# Nanobody variants against a Pedobacter psychrophilus DUF3806 protein

The target was a DUF3806 domain-containing protein from Pedobacter psychrophilus.

Target sequence: MNFFKKIFSTNRMTSQEKKIKSVLTDESFDKRYKELDSDNPIFEDSNKMINDYFQVNNISQKFNGSTNHPVNIDQVLNEGFYDFCKSLDMEDKQIGMTLSICFSNYFTENFDFQLYSDNEPESSLRFLTLKYNKDGVVMSLYPFEYTLKVLNKESTYENLYLKIQNQLNQLPNKDETLKEMLSDIKNKK

Starting nanobody, numbered sequentially rather than by an antibody scheme: QVQLQESGGGLVQAGGSLRLSCAASGRTFGILMTGWFRQAPGKEREFVAAIRSIDGITYDADSVKGRFAISRDNAKNTVYLQMNSLKPEDTAVYYCAAYVSTRTRGEKIKRTYWGQGTQVTVSS

Modelled complex:
């Protein structure tokens, strides 16, 4: 079932627009990519929906770590989360956005990605863009495109994660979290 | 905001065991790391153990390595510190702390939140 692809398939960029966008300055980057407002309640509400689904249904997470780890998101989908959302009168687009945000938050919190809206996406499915750009290393992910593959049963979040795992392992060390916490404690005495 | 409540402290003889609990409530989203710190009378607060939310990797201070084990139950939003082979020098107030990431006005802000502490007393 591809109704999400149908909904978004009408807004495709031209070849000229793709060529122009591939040559971006810092000023052109800021015009094309708008960082999504993290104060928007959709971010907190999306994570809360996933967390509450585990707790209300007394489901033990398969991955003992972040609730929005790809394995755990796959788990709630397998445990009836889609039908639960439909029972709350959520449209398929809203469900897809909820899952996309939860998947994105795994990367923004744990790998220093930032989430953007792309004003001139290469395809309509890439409107929502995660970008890492630090110390000369650049990586982009497309959470809504991934979510449609998952909802269409063409893949799982875990399979998508495994495909990028080597690239994620090459990003700057995420072991800095303890050092950051200890520094925060020391500096705020 | 996140609220942390420690429990499980008390008086125990040297060589004994205790398990501390840290229950998180309120806004628990964005916790990056939960840890235990301790402060003996007249001493600076020191790191004991921590667990990283993303993958559950644990860290232990050298002074407690092999004797203390940190663990987490995500369904209960609770972190545990199993303390074995306790020594009189482990006597302290034990504090739970959570390192939390939030975004305000588009800025990512990371802050440490503290529980009120639980007393552990190890008699010889």
């Amino acid at each position: 079932m591809n109704f999400f692809k149908k909904i978004f398939s009408t807004n495709r960029m031209t070849s000229q627009e793709k060529k122009i966008k591939s040559v971006l300055t810092d000023e052109s980057f800021d015009k094309r990519y708008k960082e999504l407002d993290s104060d928007n309640p959709i971010f907190e509400d999306s994570n809360k929906m996933i967390n509450d689904y585990f707790q209300v249904n007394n489901i033990s997470q398969k991955f003992n770590g972040s609730t929005n780890h790809p394995v755990n998101i796959d788990q709630v989908l397998n445990e009836g989360f889609y039908d639960f959302c439909k029972s709350l009168d959520m449209e398929d687009k809203q469900i897809g956005m909820t899952l996309s945000i939860c998947f994105s938050n795994y990367f923004t919190e744990n790998f220093d990605f930032q989430l953007y809206s792309d004003n001139e996406p290469e395809s309509s499915l890439r409107f929502l863009t995660l970008k890492y750009n630090k110390d000369g290393v650049v990586m982009s992910l497309y959470p809504f495109e991934y979510t449609l593959k998952v909802l269409n049963k063409e893949s799982t979040y875990e399979n998508l994660y495994l495909k990028i795992q080597n690239q994620l392992n090459q990003l700057p060390n995420k072991d800095e979290t303890l050092k950051e916490m200890l520094s925060d404690i020391k500096n705020k005495k | 905001q996140v609220q942390l409540q420690e429990s499980g402290g008390g008086l125990v003889q040297a060589g004994g065991s205790l398990r501390l609990s840290c229950a998180a409530s309120g806004r628990t989203f964005g916790i990056l790391m939960t840890g235990w710190f301790r402060q003996a009378p007249g001493k600076e607060r020191e790191f004991v153990a921590a667990i990283r939310s993303i993958d559950g990797i644990t860290y232990d201070a050298d002074s407690v390595k092999g004797r203390f084990a940190i663990s987490r139950d995500n369904a209960k939003n609770t972190v545990y510190l199993q303390m074995n082979s306790l020594k009189p020098e482990d006597t302290a107030v034990y504090y739970c702390a959570a390192y939390v990431s939030t975004r305000t006005r588009g800025e990512k802000i990371k802050r440490t939140y503290w529980g009120q502490g639980t007393q552990v007393t190890v008699s010889s």

All structures and binding effects described here were predicted by computation, and none was measured.

## CDR1 and CDR3 against the target helices

The first variant combined F29Y+R111K+T112N, and the modelled interface improved. In CDR1, Phe29 had rested against target Glu44 and Asn47. Tyrosine, which adds a hydroxyl to the ring, kept that packing, hydrogen-bonded to Glu44 and reached target Lys48 and Asn51. In CDR3, Arg111 had sat near the like charge of target Lys188, whereas lysine only grazed target Asp184. Binder Asn112 preserved the threonine's hydrogen bonds to Asp184 and also bonded to the backbone of target Met181.

Added hydrogen bonding and reduced repulsion were both plausible contributors, but the nanobody also shifted, and no replacement could be credited alone. All three were carried forward in the incumbent, the best design so far.

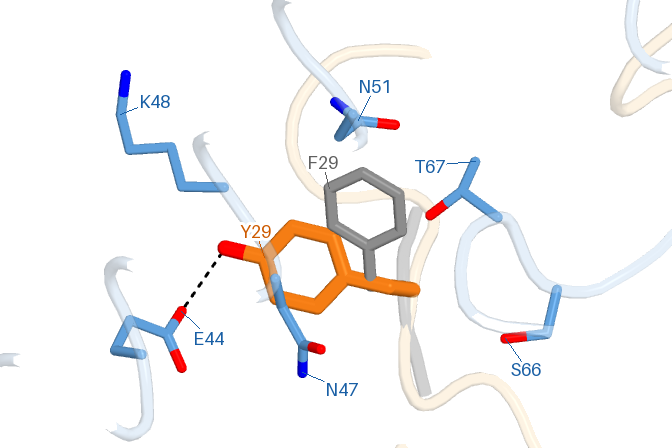
F29Y near target Glu44, Asn47, Lys48 and Asn51, with the old binder overlaid on the new pose, the old side chain gray, the new one orange and target residues blue. Each close-up shows one of several predicted models, with close polar atoms joined by dashes; the text follows the consensus of the predictions, so the two can differ.

With Y29L+I54T+Y99H, computed binding went down sharply. In the incumbent, Tyr29 lay along the target's Glu44 helix, Ile54 of CDR2 met target Asn110 and Phe111, and Tyr99 of CDR3 covered target Thr177, Glu180 and Met181. Shrinking all three may have removed too much packing, but the variant could not be placed reliably, so its contacts were unknown. It was discarded.

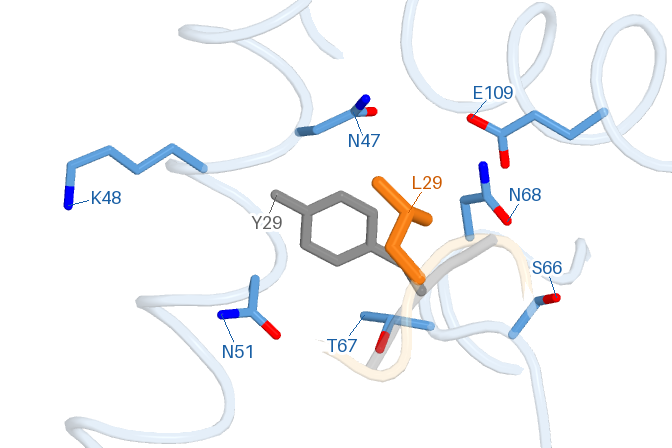
Y29L, with target residues including Asn47, Lys48, Asn51 and Glu109.

M33I+R103F+N112W was predicted to diminish binding greatly, and the incumbent stayed. Met33 of CDR1 had nestled against target Thr177, Leu178 and Met181, while in CDR3, Arg103 paired with target Glu35 and Asn112 bonded to target Met181 and Asp184. The replacements put a branched side chain in place of a flexible one and bulky aromatics in place of polar groups. Any of these could have been costly, and no dependable binding arrangement emerged to distinguish them.

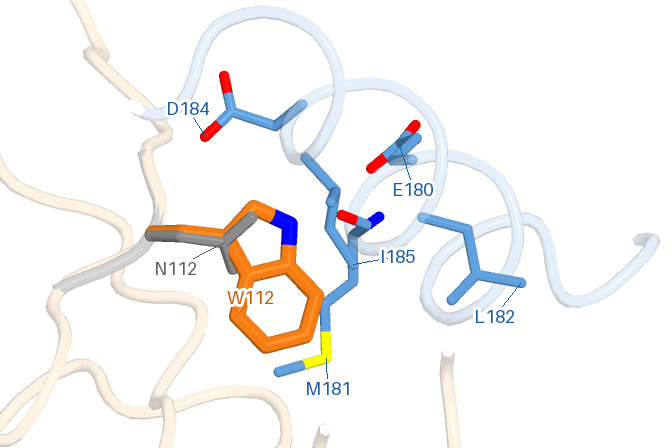
N112W overlaid on the earlier design's pose, beside target Glu180, Met181, Leu182, Asp184 and Ile185.

L32R, a single replacement in CDR1, was predicted to boost binding. Leucine had made only glancing contact with target Glu109, Asn110 and Thr177. Arginine hydrogen-bonded to the backbone of Glu109 and formed a salt bridge with target Asp112, suggesting that a long, positive side chain suited this acidic patch.

The nanobody also moved. Its Arg27 left target Glu44 for the backbone of target Ser38, its Thr28 switched from target Asn51 to Glu44, and its Tyr29 gave up a side-chain bond to Glu44. L32R joined the incumbent.

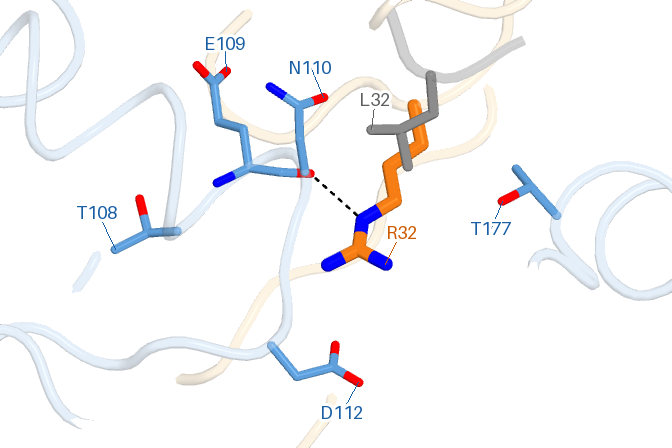
L32R among target Thr108, Glu109, Asn110, Asp112 and Thr177.

## The CDR2 contacts

The modelled interface deteriorated markedly with Y59W. Tyrosine and tryptophan both leaned on target Leu178, so the larger ring found no new partner. Over in CDR1, Thr28 lost its hydrogen bonds to target Glu44, and Tyr29 its contact with target Ser38. The extra bulk may have altered how the nanobody sat, though the local contacts did not explain the drop. The incumbent kept Tyr59.

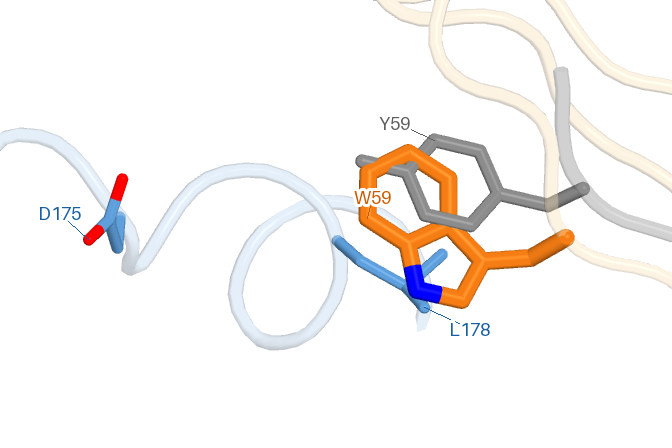
Y59W beside target Asp175 and Leu178.

Computed binding went up with I54A. Isoleucine had contacted target Tyr106, Asn110 and Phe111. Alanine retained only Asn110 of these, along with the main-chain hydrogen bond to target Ser66. Elsewhere, binder Asn74 lost a bond to target Thr67, and binder Lys108 no longer sat near the like charge of target Lys134. A small side chain perhaps let the loop settle more comfortably, since the reduced packing did not itself explain a gain. I54A was carried forward.

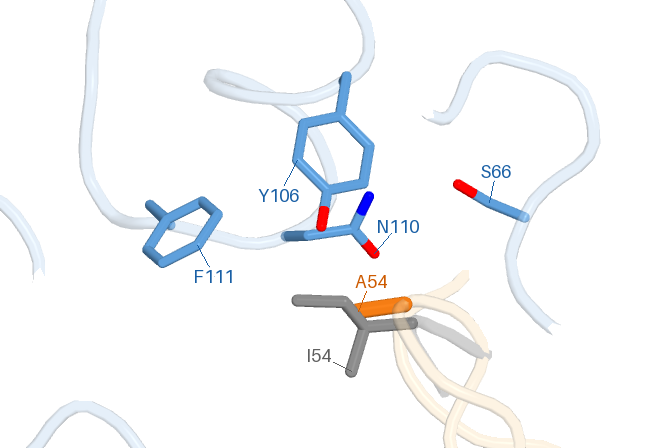
I54A with target Ser66, Tyr106, Asn110 and Phe111.

## The acidic loop around target Asp39 and its neighbours

R27Q was predicted to diminish binding substantially. The incumbent's Arg27 formed a salt bridge with target Asp39 and a hydrogen bond to the backbone of target Ser38. Glutamine, shorter and neutral, made neither and merely brushed target Glu44. Binder Thr28 also lost its bonds to Glu44, and binder Tyr29 came away from target Phe43, as though the arginine had steadied this whole stretch of CDR1. The replacement was dropped.

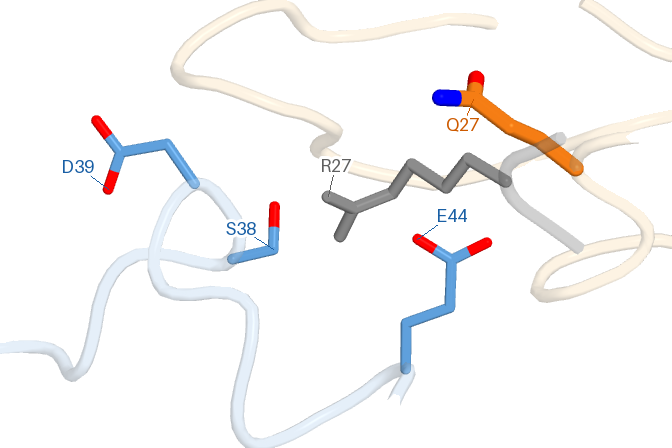
R27Q near target Ser38, Asp39 and Glu44.

R105S left computed binding essentially unchanged. This CDR3 arginine had only skimmed target Glu35 and Asp37, and serine remained in marginal contact with Asp37. A positive charge near acidic residues apparently contributed little when it formed no salt bridge. The incumbent retained Arg105.

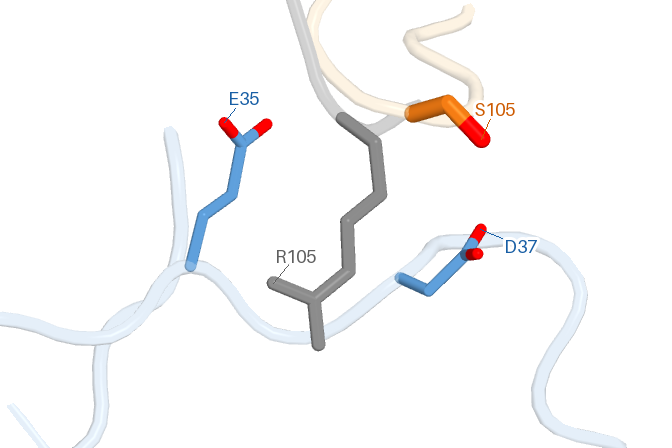
R105S near target Glu35 and Asp37.

Under G56T+T104I+R105S, the modelled interface deteriorated severely. In CDR2, Thr56 packed against target Asn64, which glycine had hardly reached. In CDR3, Ile104 lacked the hydroxyl of threonine and lost the hydrogen bond to target Ser38, although Ser105 gained bonds to target Asp37 and Asp39. Meanwhile CDR1 lost hydrogen bonds to target Glu44 and Glu109. Because R105S alone had been neutral, suspicion fell on the other replacements or on the combination. None was kept.

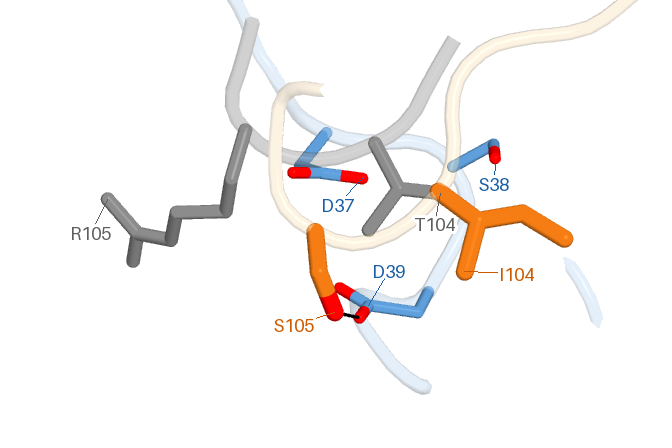
T104I+R105S beside target Asp37, Ser38 and Asp39, with the old binder overlaid on the new pose.

R27T sent computed binding far down. Threonine found no stable partner in place of the arginine's links to target Ser38 and Asp39. As with glutamine, binder Thr28 and Tyr29 lost their respective holds on target Glu44 and Phe43. A new bond from framework Arg72 to the backbone of target Asn64 evidently did not compensate, and the incumbent stood.

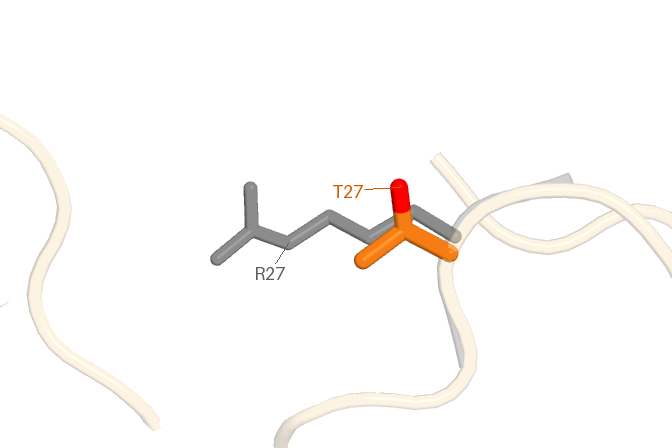
R27T with the old binder overlaid on the new pose and no target residue near enough to draw.

The variant R27K+R52N+R105H was predicted to diminish binding sharply. Binder Lys27 preserved the salt bridge to target Asp39 and bonded to target Ser38, while binder His105 turned a faint contact with target Asp37 into a hydrogen bond. In CDR2, however, neutral Asn52 lost the arginine's salt bridge to target Asp175. That was the most visible loss, although its effect was not isolated, and whether lysine could serve at binder position 27 remained open. The variant was set aside.

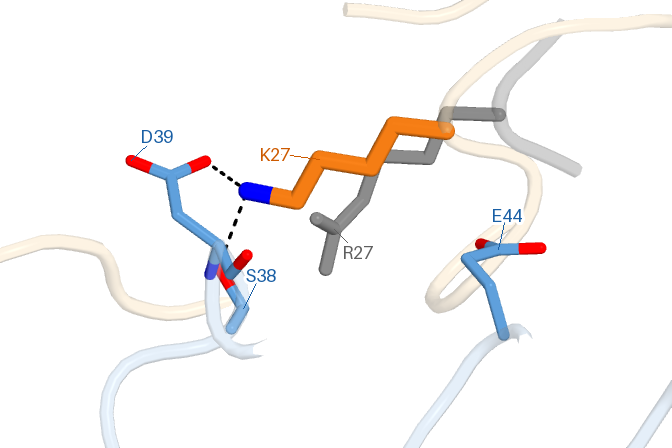
R27K with target Ser38, Asp39 and Glu44.

With G30P, the modelled interface deteriorated greatly. Binder Gly30 had hydrogen-bonded through its backbone to target Glu109, whereas proline only rested against that residue. Proline has no amide hydrogen and restricts the main chain, which could explain both this change and the loss of bonds from binder Arg27 to target Ser38 and from binder Thr28 to target Glu44. Glycine stayed.

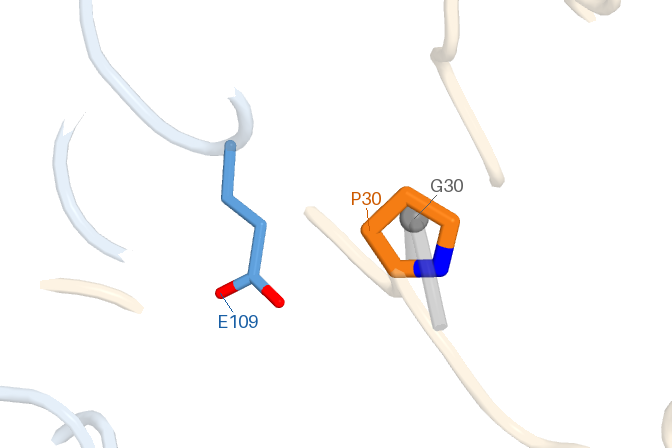
G30P beside target Glu109.

## The target's C-terminal helix and the CDR1 edge

Computed binding went down steeply with Y99L. Leucine still met target Thr177 and Met181, but lacked the tyrosine's packing and hydrogen bond with target Glu180. Binder Lys108 took over the salt bridge to target Asp112 from binder Arg32, and binder Thr104 lost its bond to target Ser38. Hydrophobicity alone seemed insufficient where tyrosine offered both a broad ring and a polar tip, and the incumbent was unchanged.

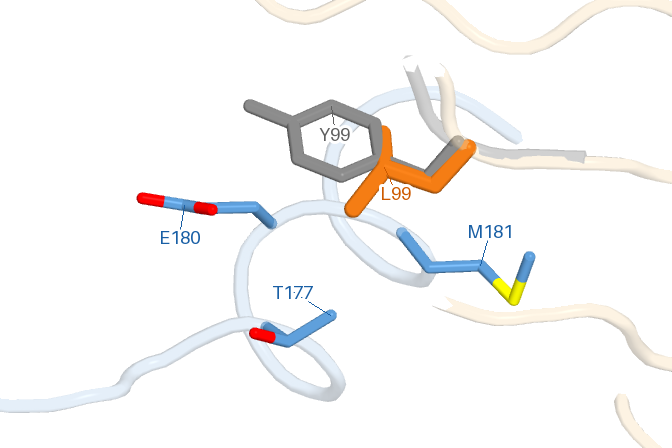
Y99L against target Thr177, Glu180 and Met181.

G26D+R27F+T104Y was predicted to diminish binding by a wide margin. Binder Gly26 had lightly touched target Glu44, and binder Arg27 and Thr104 had held the target's Ser38 loop. In the variant, neither Asp26 nor Phe27 made lasting contact, and Tyr104 only grazed target Glu44. The nanobody shifted, again losing the bonds from its Thr28 to Glu44. Adding negative charge and removing positive charge near an acidic surface was a plausible cause, though the effects could not be separated. None of the three was adopted.

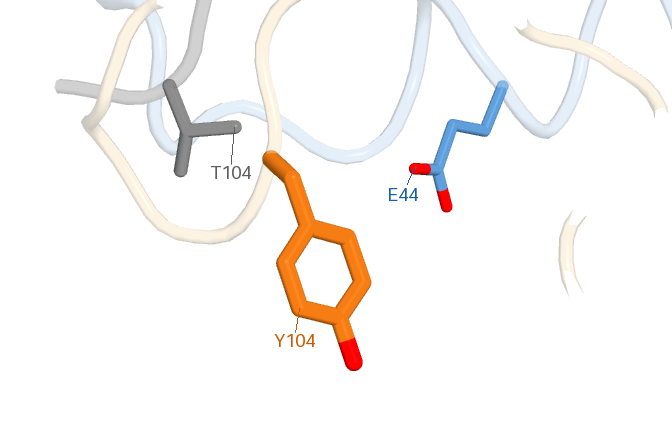
T104Y near target Glu44, with the old binder overlaid on the new pose.

With M33V, computed binding went down. Valine kept contact with target Thr177 and Met181 but no longer reached target Leu178 as methionine had. The shorter, branched side chain probably covered this hydrophobic face less fully, and the incumbent kept Met33.

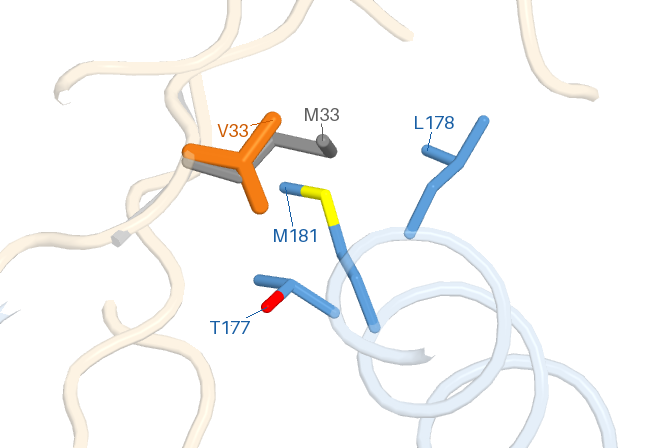
M33V against target Thr177, Leu178 and Met181.

## The interface as a whole

The best design carried F29Y+L32R+I54A+R111K+T112N. Its computed binding was far above that of the starting nanobody, and its interface was modelled with confidence.

Final sequence: QVQLQESGGGLVQAGGSLRLSCAASGRTYGIRMTGWFRQAPGKEREFVAAIRSADGITYDADSVKGRFAISRDNAKNTVYLQMNSLKPEDTAVYYCAAYVSTRTRGEKIKKNYWGQGTQVTVSS

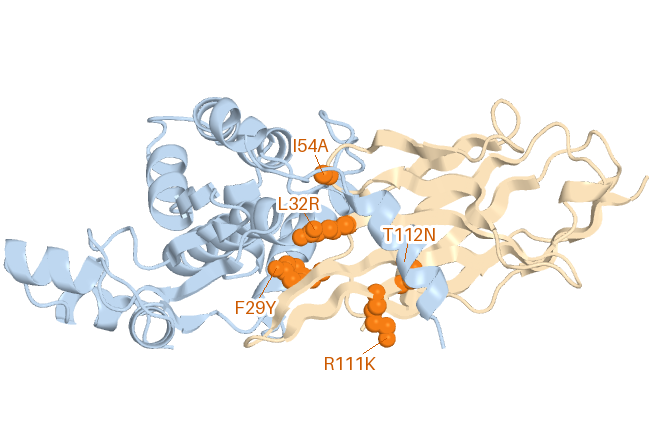
The final complex, with the target pale blue, the binder pale orange and side chains that differ from the start as orange spheres.

Against the target's acidic surface, the predictions favored long, positive side chains that made direct pairs: binder Arg27, Arg32 and Arg52 with target Asp39, Asp112 and Asp175, respectively. Single replacements supported the first two, while the evidence for Arg52 was indirect. They also favored a CDR1 whose Thr28 and Tyr29 could hydrogen-bond to target Glu44, with a flexible Gly30 bonding to target Glu109.

On the target's C-terminal helix, the preference was for a long hydrophobic side chain at binder position 33 and tyrosines at 59 and 99. Framework Phe37, Phe47 and Trp114 covered the same helix but were never varied. A small alanine was preferred to isoleucine at binder position 54, while binder Tyr29, Lys111 and Asn112 were supported only as a group.

The predictions argued against giving the binder a neutral residue at 27, proline at 30, valine at 33, tryptophan at 59 or leucine at 99. They also favored checking CDR1 after any replacement, since even distant changes could loosen its modelled hold on target Glu44.